A phenylalanine sits on a strand in the middle of our binding site, with loops and helices arranged around it. It belongs to a response regulator receiver domain-containing protein from Flavobacteriaceae, and the binder facing it is a nanobody. Every structure and change in binding described here is a computer model's prediction, not a laboratory observation.

The target sequence is: MKKLQQYIVVDDDRTNNLICEYVIKDWDPQARVQLFLEPELALKNIEENHKDFGFPVLLFLDVNMPSMSGWEFLDIFKTFDDDIKKSFVIYILTSSTEDFSREAEEYPFVSGFLSKPLKKKYLENIELEMEAISE

The starting nanobody is: QVQLVETGGGLVQPGGSLRLSCTASGFKISISSMHWVRQAPGKGLEWLSGIYGLEPYTFYADSVKGRFTISRDNAKNTLYLQMNSLQPDDTAVYFCAKPLIGGFLGGLAYWGQGTQVTVSS

This is the structural model for those sequences.
């Protein structure tokens, strides 16, 4: 039985957030999508409301945000209760070509790195990977 | 079922090269994150390199950057580690690993049996 998928997008770029919502809803019209321009508000929402989310929650996280980088976001996120952290599958969604090798080592709980814009093919393959695990 | 088999280890002189292979079955490496890890005698596990997903970003530990290259052949469902300029400190058992998606929940990985690399005069 397939559960309704929930998505959180954290990116200070309003246009990218809207593109993500469009692509996700086109892929899964029943998806619950939450968009955050401010990473601090996303962290507050996650900590306060995680019990209202279905499992798993797909998080698409930008790196270069003015008030708090994606890495600083993850430094805070990893201090949350295990019950919260276990609900999330995290992808970095970036337009950067920077070498993130240190971050890949430091944040082993990041499931992958994807180039902007979000593509339907990413969603298809994430679903396939999640199904392979559940077998 | 997921299965990983490493091959290509052996004895090599300092400065030499080896290419390790990891043949995967039960999943497609083209859509999965894959990693190389090693364990030297009497030491803990050391992450070396990773290749991620459909956008095949590659990453390397500082200790091997510039000397080792991760790659894959999706048609053969095989992951590679090209190791150049090998030194005695590279002596270890080398493993390929597939992490479970959602690292906090499934922080476990599938591992192969490993392949021994010995760098000695």
């Amino acid at each position: 039985m397939k559960k309704l998928q929930q998505y959180i997008v954290v990116d200070d770029d309003r246009t990218n957030n809207l593109i993500c919502e469009y692509v996700i809803k086109d892929w899964d019209p029943q998806a619950r999508v939450q968009l955050f321009l401010e990473p601090e508000l996303a962290l507050k929402n996650i900590e306060e409301n995680h019990k209202d989310f279905g499992f798993p929650v797909l998080l698409f996280l930008d790196v270069n945000m003015p008030s708090m980088s994606g890495w600083e976001f993850l430094d805070i996120f990893k201090t949350f209760d295990d019950d919260i952290k276990k609900s999330f599958v995290i992808y970095i969604l970036t337009s950067s070509t920077e070498d993130f090798s240190r971050e890949a080592e430091e944040y082993p709980f990041v499931s992958g790195f994807l180039s902007k814009p979000l593509k339907k093919k990413y969603l298809e393959n994430i679903e396939l990977e999640m199904e392979a695990i559940s077998e | 079922q997921v299965q990983l088999v490493e091959t290509g280890g052996g004895l090599v002189q300092p400065g030499g090269s080896l290419r390790l292979s990891c043949t995967a079955s039960g999943f497609k490496i083209s859509i999965s994150s894959m990693h190389w890890v090693r364990q030297a005698p009497g030491k803990g596990l050391e992450w070396l390199s990773g290749i991620y997903g459909l956008e095949p970003y590659t990453f390397y530990a500082d200790s091997v950057k510039g000397r080792f290259t991760i790659s894959r052949d999706n048609a053969k469902n095989t992951l590679y580690l090209q190791m150049n300029s090998l030194q005695p400190d590279d002596t270890a058992v080398y493993f390929c690993a597939k992490p479970l998606i959602g690292g906090f929940l499934g922080g476990l990985a599938y591992w192969g049996q490993g392949t021994q690399v010995t760098v000695s005069s």

Residues are numbered sequentially along each chain, not by an antibody scheme, which makes that phenylalanine target F113. Each mutant is built on, and compared with, the best design so far, the incumbent.

What does I101F do in the binder's CDR3, where the isoleucine rests against target V89, Y91, E129, M130 and I133? It is predicted to be neutral, and the incumbent stays. The ring keeps most of those neighbours, trading Y91 for target P56 and I126, while binder S33 loses its hydrogen bond to the target S111 backbone. This largely hydrophobic patch seems to accept a bigger side chain without rewarding it.

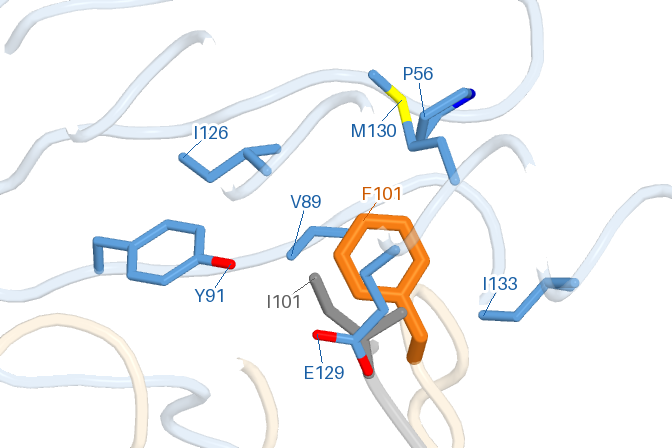
I101F, with the old side chain in gray, the new in orange, and target residues including P56, V89, Y91 and M130 in blue. Throughout, dashed lines are the polar contacts of just the one model drawn; the text counts only contacts that most of the models share.

How about S33T/I101K/F104Q, which changes that CDR1 serine, the same isoleucine, and a CDR3 ring lying against target F77, K85 and F109? The predicted effect is negative, and no reliable bound arrangement emerges. Putting a charge in a hydrophobic patch is a plausible cost, although the replacements cannot be judged separately.

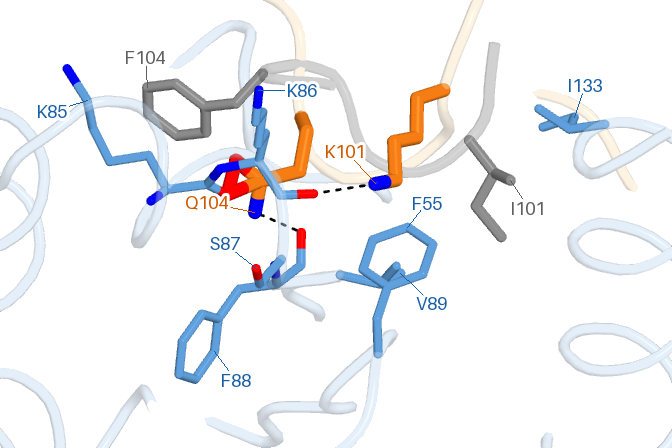
I101K/F104Q near target F55, K85, V89 and I133.

In CDR2, binder Y52 lies against target A104, G112 and F113, and binder L54 against target K121 and N125. What follows from Y52V/L54E? The pair is predicted to be strongly deleterious, with the nanobody's position left uncertain. Valine may be too short to reach the strand, but the new glutamate could also contribute.

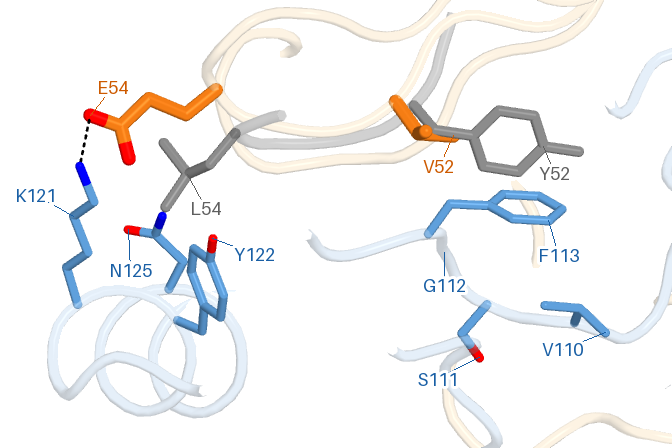
Y52V/L54E with target G112, F113, K121 and N125.

What if Y52T alone replaces the tyrosine beside target G112 and F113? The predicted effect is negative. The new contacts cannot be trusted, but a short side chain that branches close to the backbone probably covers this strand poorly.

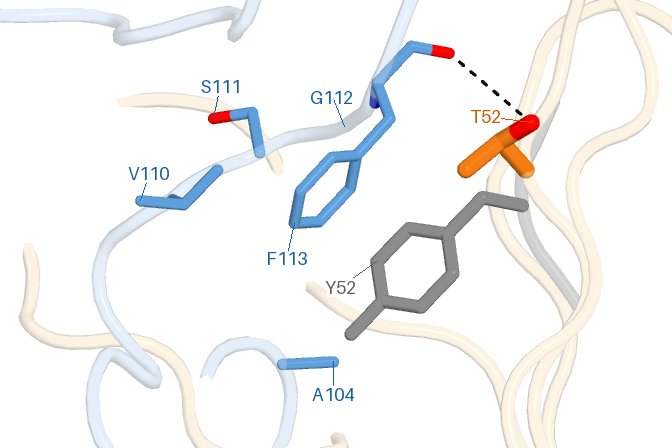
Y52T beside target A104, G112 and F113.

And Y52R, which offers the same strand a long, positively charged side chain? This replacement is predicted to be strongly deleterious, and yields no dependable complex. Length alone is evidently not enough, perhaps because the bulky charged group is hard to accommodate against uncharged residues.

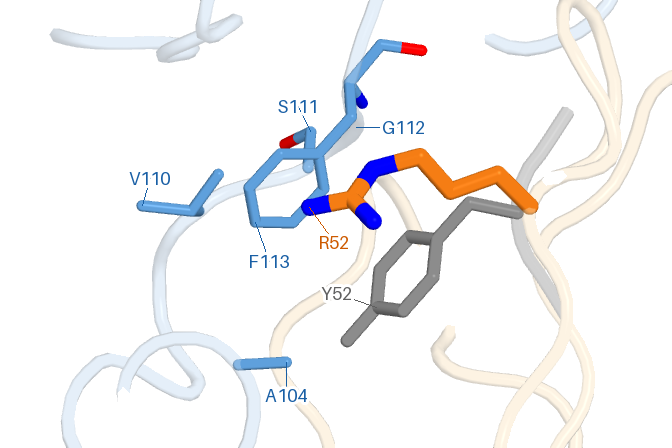
Y52R laid onto the earlier design's pose, beside target S111, G112 and F113.

Binder F59, also in CDR2, nestles among target F100, S101, A104 and F113. What happens when it changes along with the strand-facing tyrosine, in Y52V/F59Y? A large negative effect is predicted, without a settled binding geometry. Lost reach at 52 and an added hydroxyl at 59 are both possible causes.

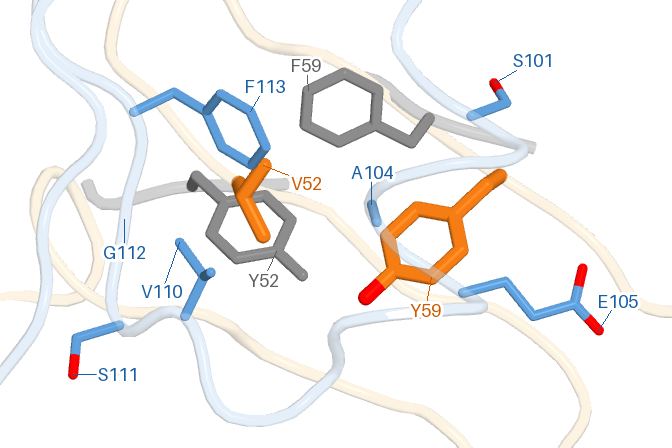
Y52V/F59Y with target S101, A104, G112 and F113.

How does F59N fare by itself, putting a small amide where the ring meets target F100 and F113? It is predicted to be strongly deleterious. The mutant cannot be placed with confidence, but asparagine presumably lacks the broad nonpolar face that these neighbours pack around.

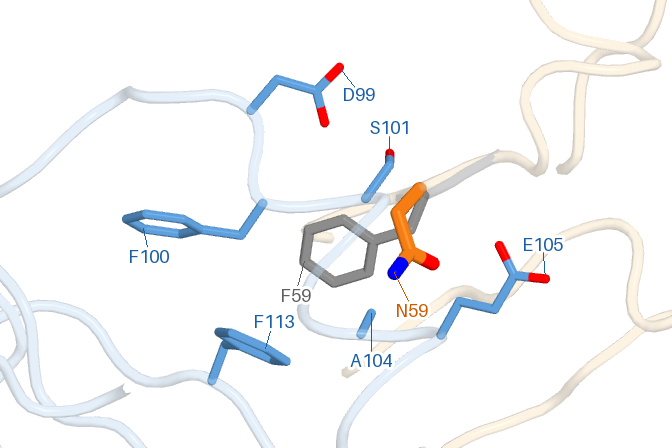
F59N laid onto the earlier design's pose, among target F100, S101, A104 and F113.

Now take Y52V/F59M/G102Q. What comes of replacing both of those rings beside target F113, plus a CDR3 glycine whose backbone hydrogen-bonds to target S111? The predicted effect is strongly negative, and the interface is unresolved. Thinner packing around F113 is a reasonable guess, with the glutamine's share unknown.

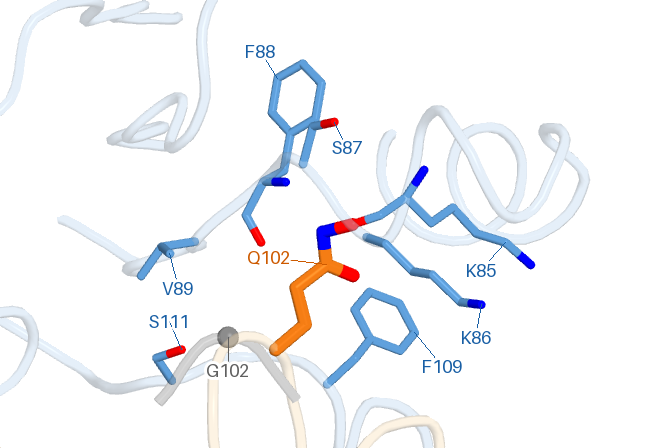
G102Q near target K86, V89, F109 and S111.

Binder S32, in CDR1, only grazes target E129. What would you expect of S32D? It is predicted to be deleterious. No clear binding mode is available to inspect, but a new carboxylate beside a glutamate suggests charge repulsion, which needs no close packing to act.

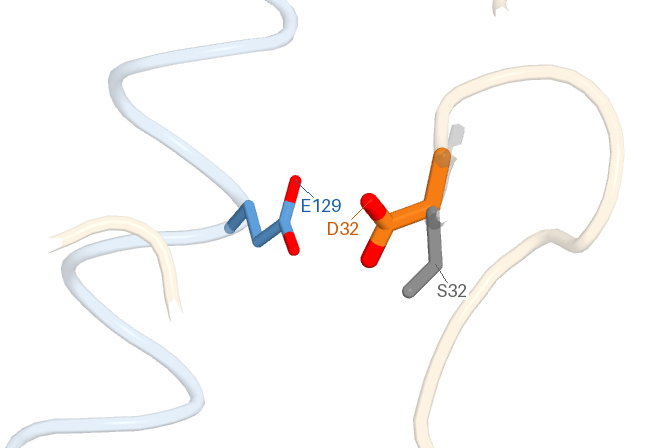
S32D next to target E129.

On either side of that serine, binder I31 leans on target N125 and L128, and binder S33 bonds to the target S111 backbone. What does I31L/S33I bring? Its predicted effect is large and negative, with no trustworthy placement. Isoleucine cannot make serine's side-chain hydrogen bond and may crowd the loop, though leucine's different shape could matter too.

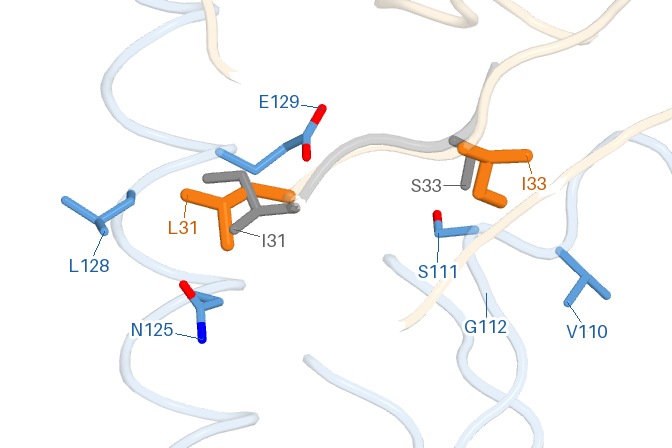
I31L/S33I laid onto the earlier design's pose, with target S111, N125 and L128.

Back in CDR2, binder Y57 touches target F113 and L114 and hydrogen-bonds to S115, while binder Y52 meets target A104, G112 and F113. How does Y52F/Y57R compare? It is predicted to be beneficial and becomes the incumbent, carrying both replacements forward. F52 still covers G112 and F113. R57 keeps the F113 contact and the S115 bond, and adds a hydrogen bond to the target S96 backbone. Arginine's reach and hydrogen-bond donors may explain the gain, but neither replacement is tested alone.

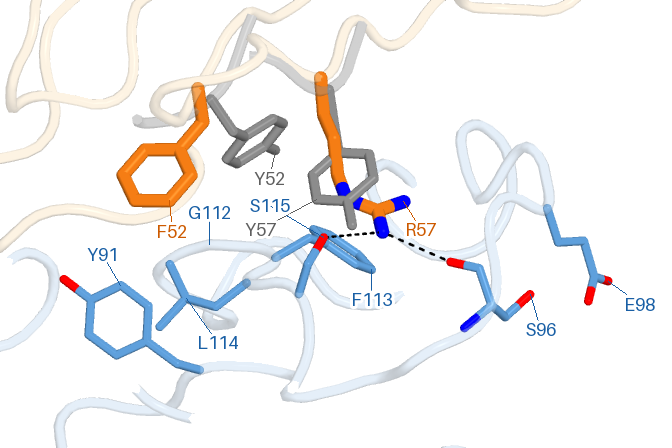
Y52F/Y57R with target S96, G112, F113 and S115.

What of F59H/K98I, which alters the ring beside target F100 and F113 and a CDR3 lysine that forms a salt bridge with target E129? The prediction is strongly deleterious, and the bound arrangement is in doubt. Isoleucine cannot pair with the glutamate, and histidine is smaller and more polar than phenylalanine, so either could be responsible.

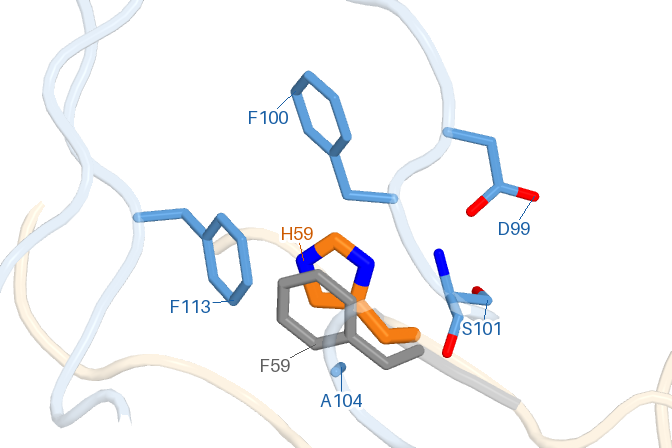
F59H among target F100, S101, A104 and F113.

In the incumbent, binder I31 lies along a target helix at N125, L128 and E129. What does I31T do there? The predicted effect is negative, with contacts too uncertain to read. Threonine keeps the branching but is smaller and more polar, which suggests that nonpolar bulk matters against this helix.

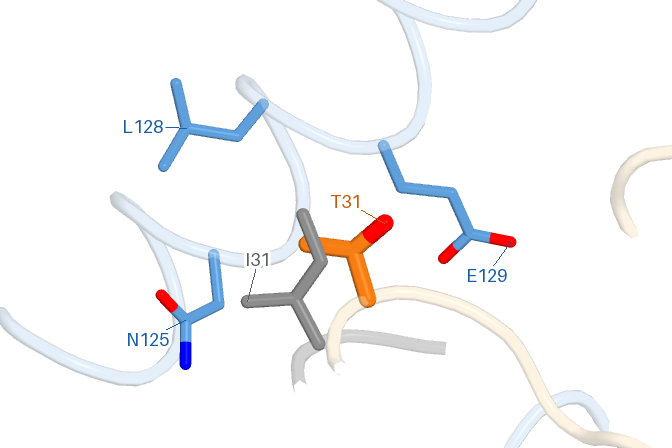
I31T beside target N125, L128 and E129.

What does a single hydroxyl do, when F59Y adds it to the ring enclosed by target F100, S101, A104 and F113? This mutant is predicted to be deleterious and has no well-defined complex. The likeliest reading is a snug fit, with little room and no good partner for the polar group.

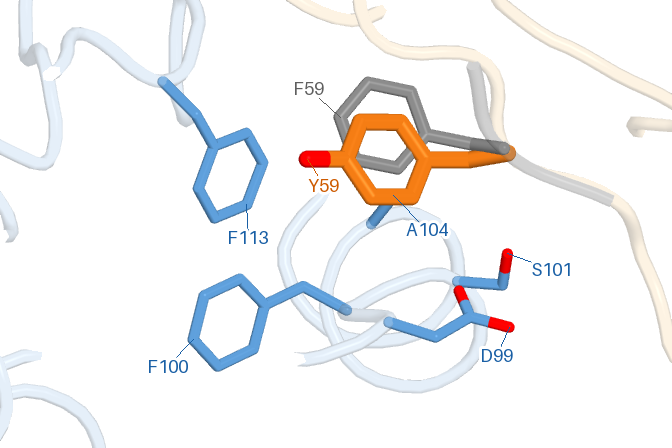
F59Y with target D99, F100, A104 and F113.

Binder F52 covers target G112 and F113, binder I101 now meets target V89, M130 and I133, and binder G102 just brushes target S111. Where does F52Q/I101L/G102V take us? The predicted effect is strongly positive, and all three replacements pass into the new incumbent.

Q52 keeps the strand contacts and adds a hydrogen bond to the target F113 backbone, as does binder R57. L101 touches target V89, E129 and M130 and bonds through its backbone to S111, while V102 reaches target F55. So position 52 need not be aromatic: glutamine may supply the reach that threonine lacks without arginine's charge. The added hydrophobic contact in CDR3 may help too, and the credit cannot be divided.

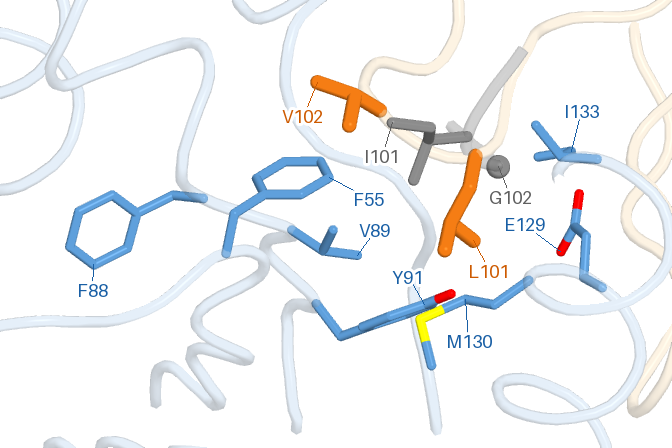
I101L/G102V with target F55, V89, E129 and M130.

What about L54W/F59N/L105S? Here binder L54 touches target Y122 and N125, binder F59 sits by target F100 and F113, and binder L105 meets target E105 and P108, bonding backbone to backbone with the latter. The combination is predicted to be strongly deleterious, leaving no credible docked structure. F59N was costly alone and may be enough to explain this, so we learn little about the other two.

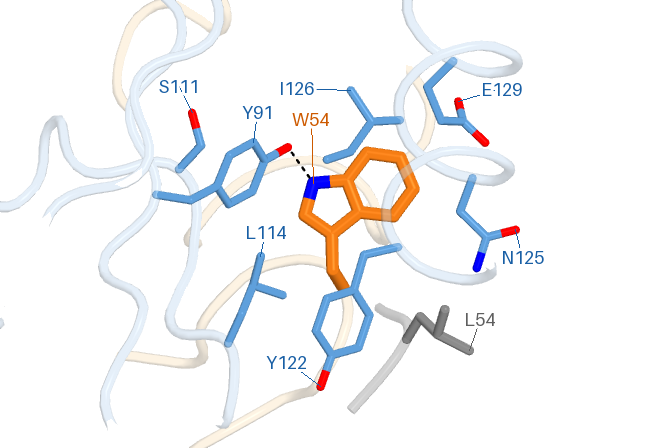
L54W near target Y91, L114, Y122 and N125.

Suppose the leucine by target Y122 and N125 shrinks while the ring by target F113 grows: how does L54A/F59W fare? A large negative effect is predicted, and the nanobody's orientation is unclear. Tryptophan may overfill the space that phenylalanine occupies, while alanine may give up packing against the helix.

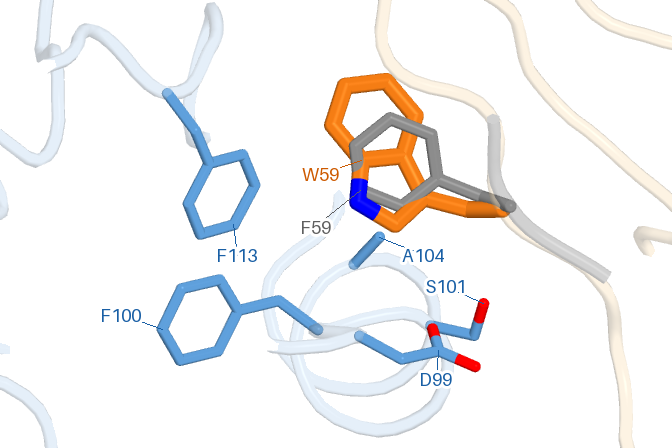
F59W among target F100, S101, A104 and F113.

In the incumbent's CDR3, F104 rests on target A104 and S111, and its backbone hydrogen-bonds to those of target P108 and V110. What happens with F104N? It is predicted to be beneficial, and this mutant becomes the incumbent. N104 hydrogen-bonds to the target P108 backbone and touches F109. Nearby, binder V102 gains contact with target P56 and M130, and binder G103 forms a backbone hydrogen bond with target K86. A small polar residue apparently suits this target loop and lets the neighbouring part of CDR3 settle closer.

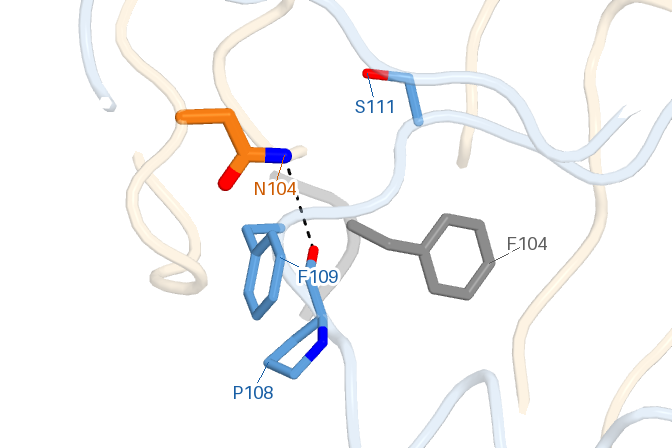
F104N, with the old binder laid onto the new pose, beside target P108, F109 and S111.

The best design overall therefore carries Y52Q/Y57R/I101L/G102V/F104N. Against the start, the predicted effect is strongly positive, and the interface is modelled with confidence.

Its sequence is: QVQLVETGGGLVQPGGSLRLSCTASGFKISISSMHWVRQAPGKGLEWLSGIQGLEPRTFYADSVKGRFTISRDNAKNTLYLQMNSLQPDDTAVYFCAKPLLVGNLGGLAYWGQGTQVTVSS

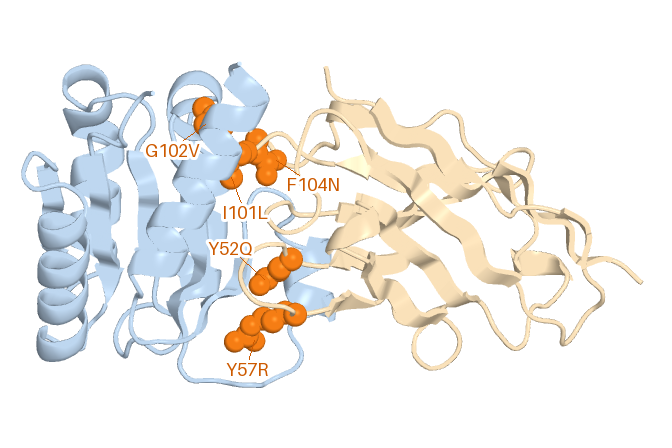
The whole final complex, with the target in pale blue, the binder in pale orange, and side chains that differ from the start as orange spheres.

What, then, does this target want from a binder? The predictions favor a CDR2 gathered around target F113. The clearest preference is for phenylalanine at binder position 59, where even tyrosine falls short. Beside it they favor an uncharged side chain with enough reach at 52 and arginine at 57, with Q52 and R57 both bonding to the target backbone. In CDR3 they favor hydrophobic residues at 101 and 102, facing target F55, V89 and M130, and asparagine at 104. Of the retained replacements, only F104N is tested alone.

Around this core, the favored design keeps nonpolar I31 and L54 against the target helix, and binder E55 hydrogen-bonded to target S115 and Y122. It also keeps salt bridges from binder D62, K65 and K98 to target R102, D99 and E129 respectively, though their individual worth is untested. The predictions argue against short branched residues or arginine at binder position 52, any of the tested departures from F59, threonine at 31, an acid at 32 and, less certainly, a charge at 101.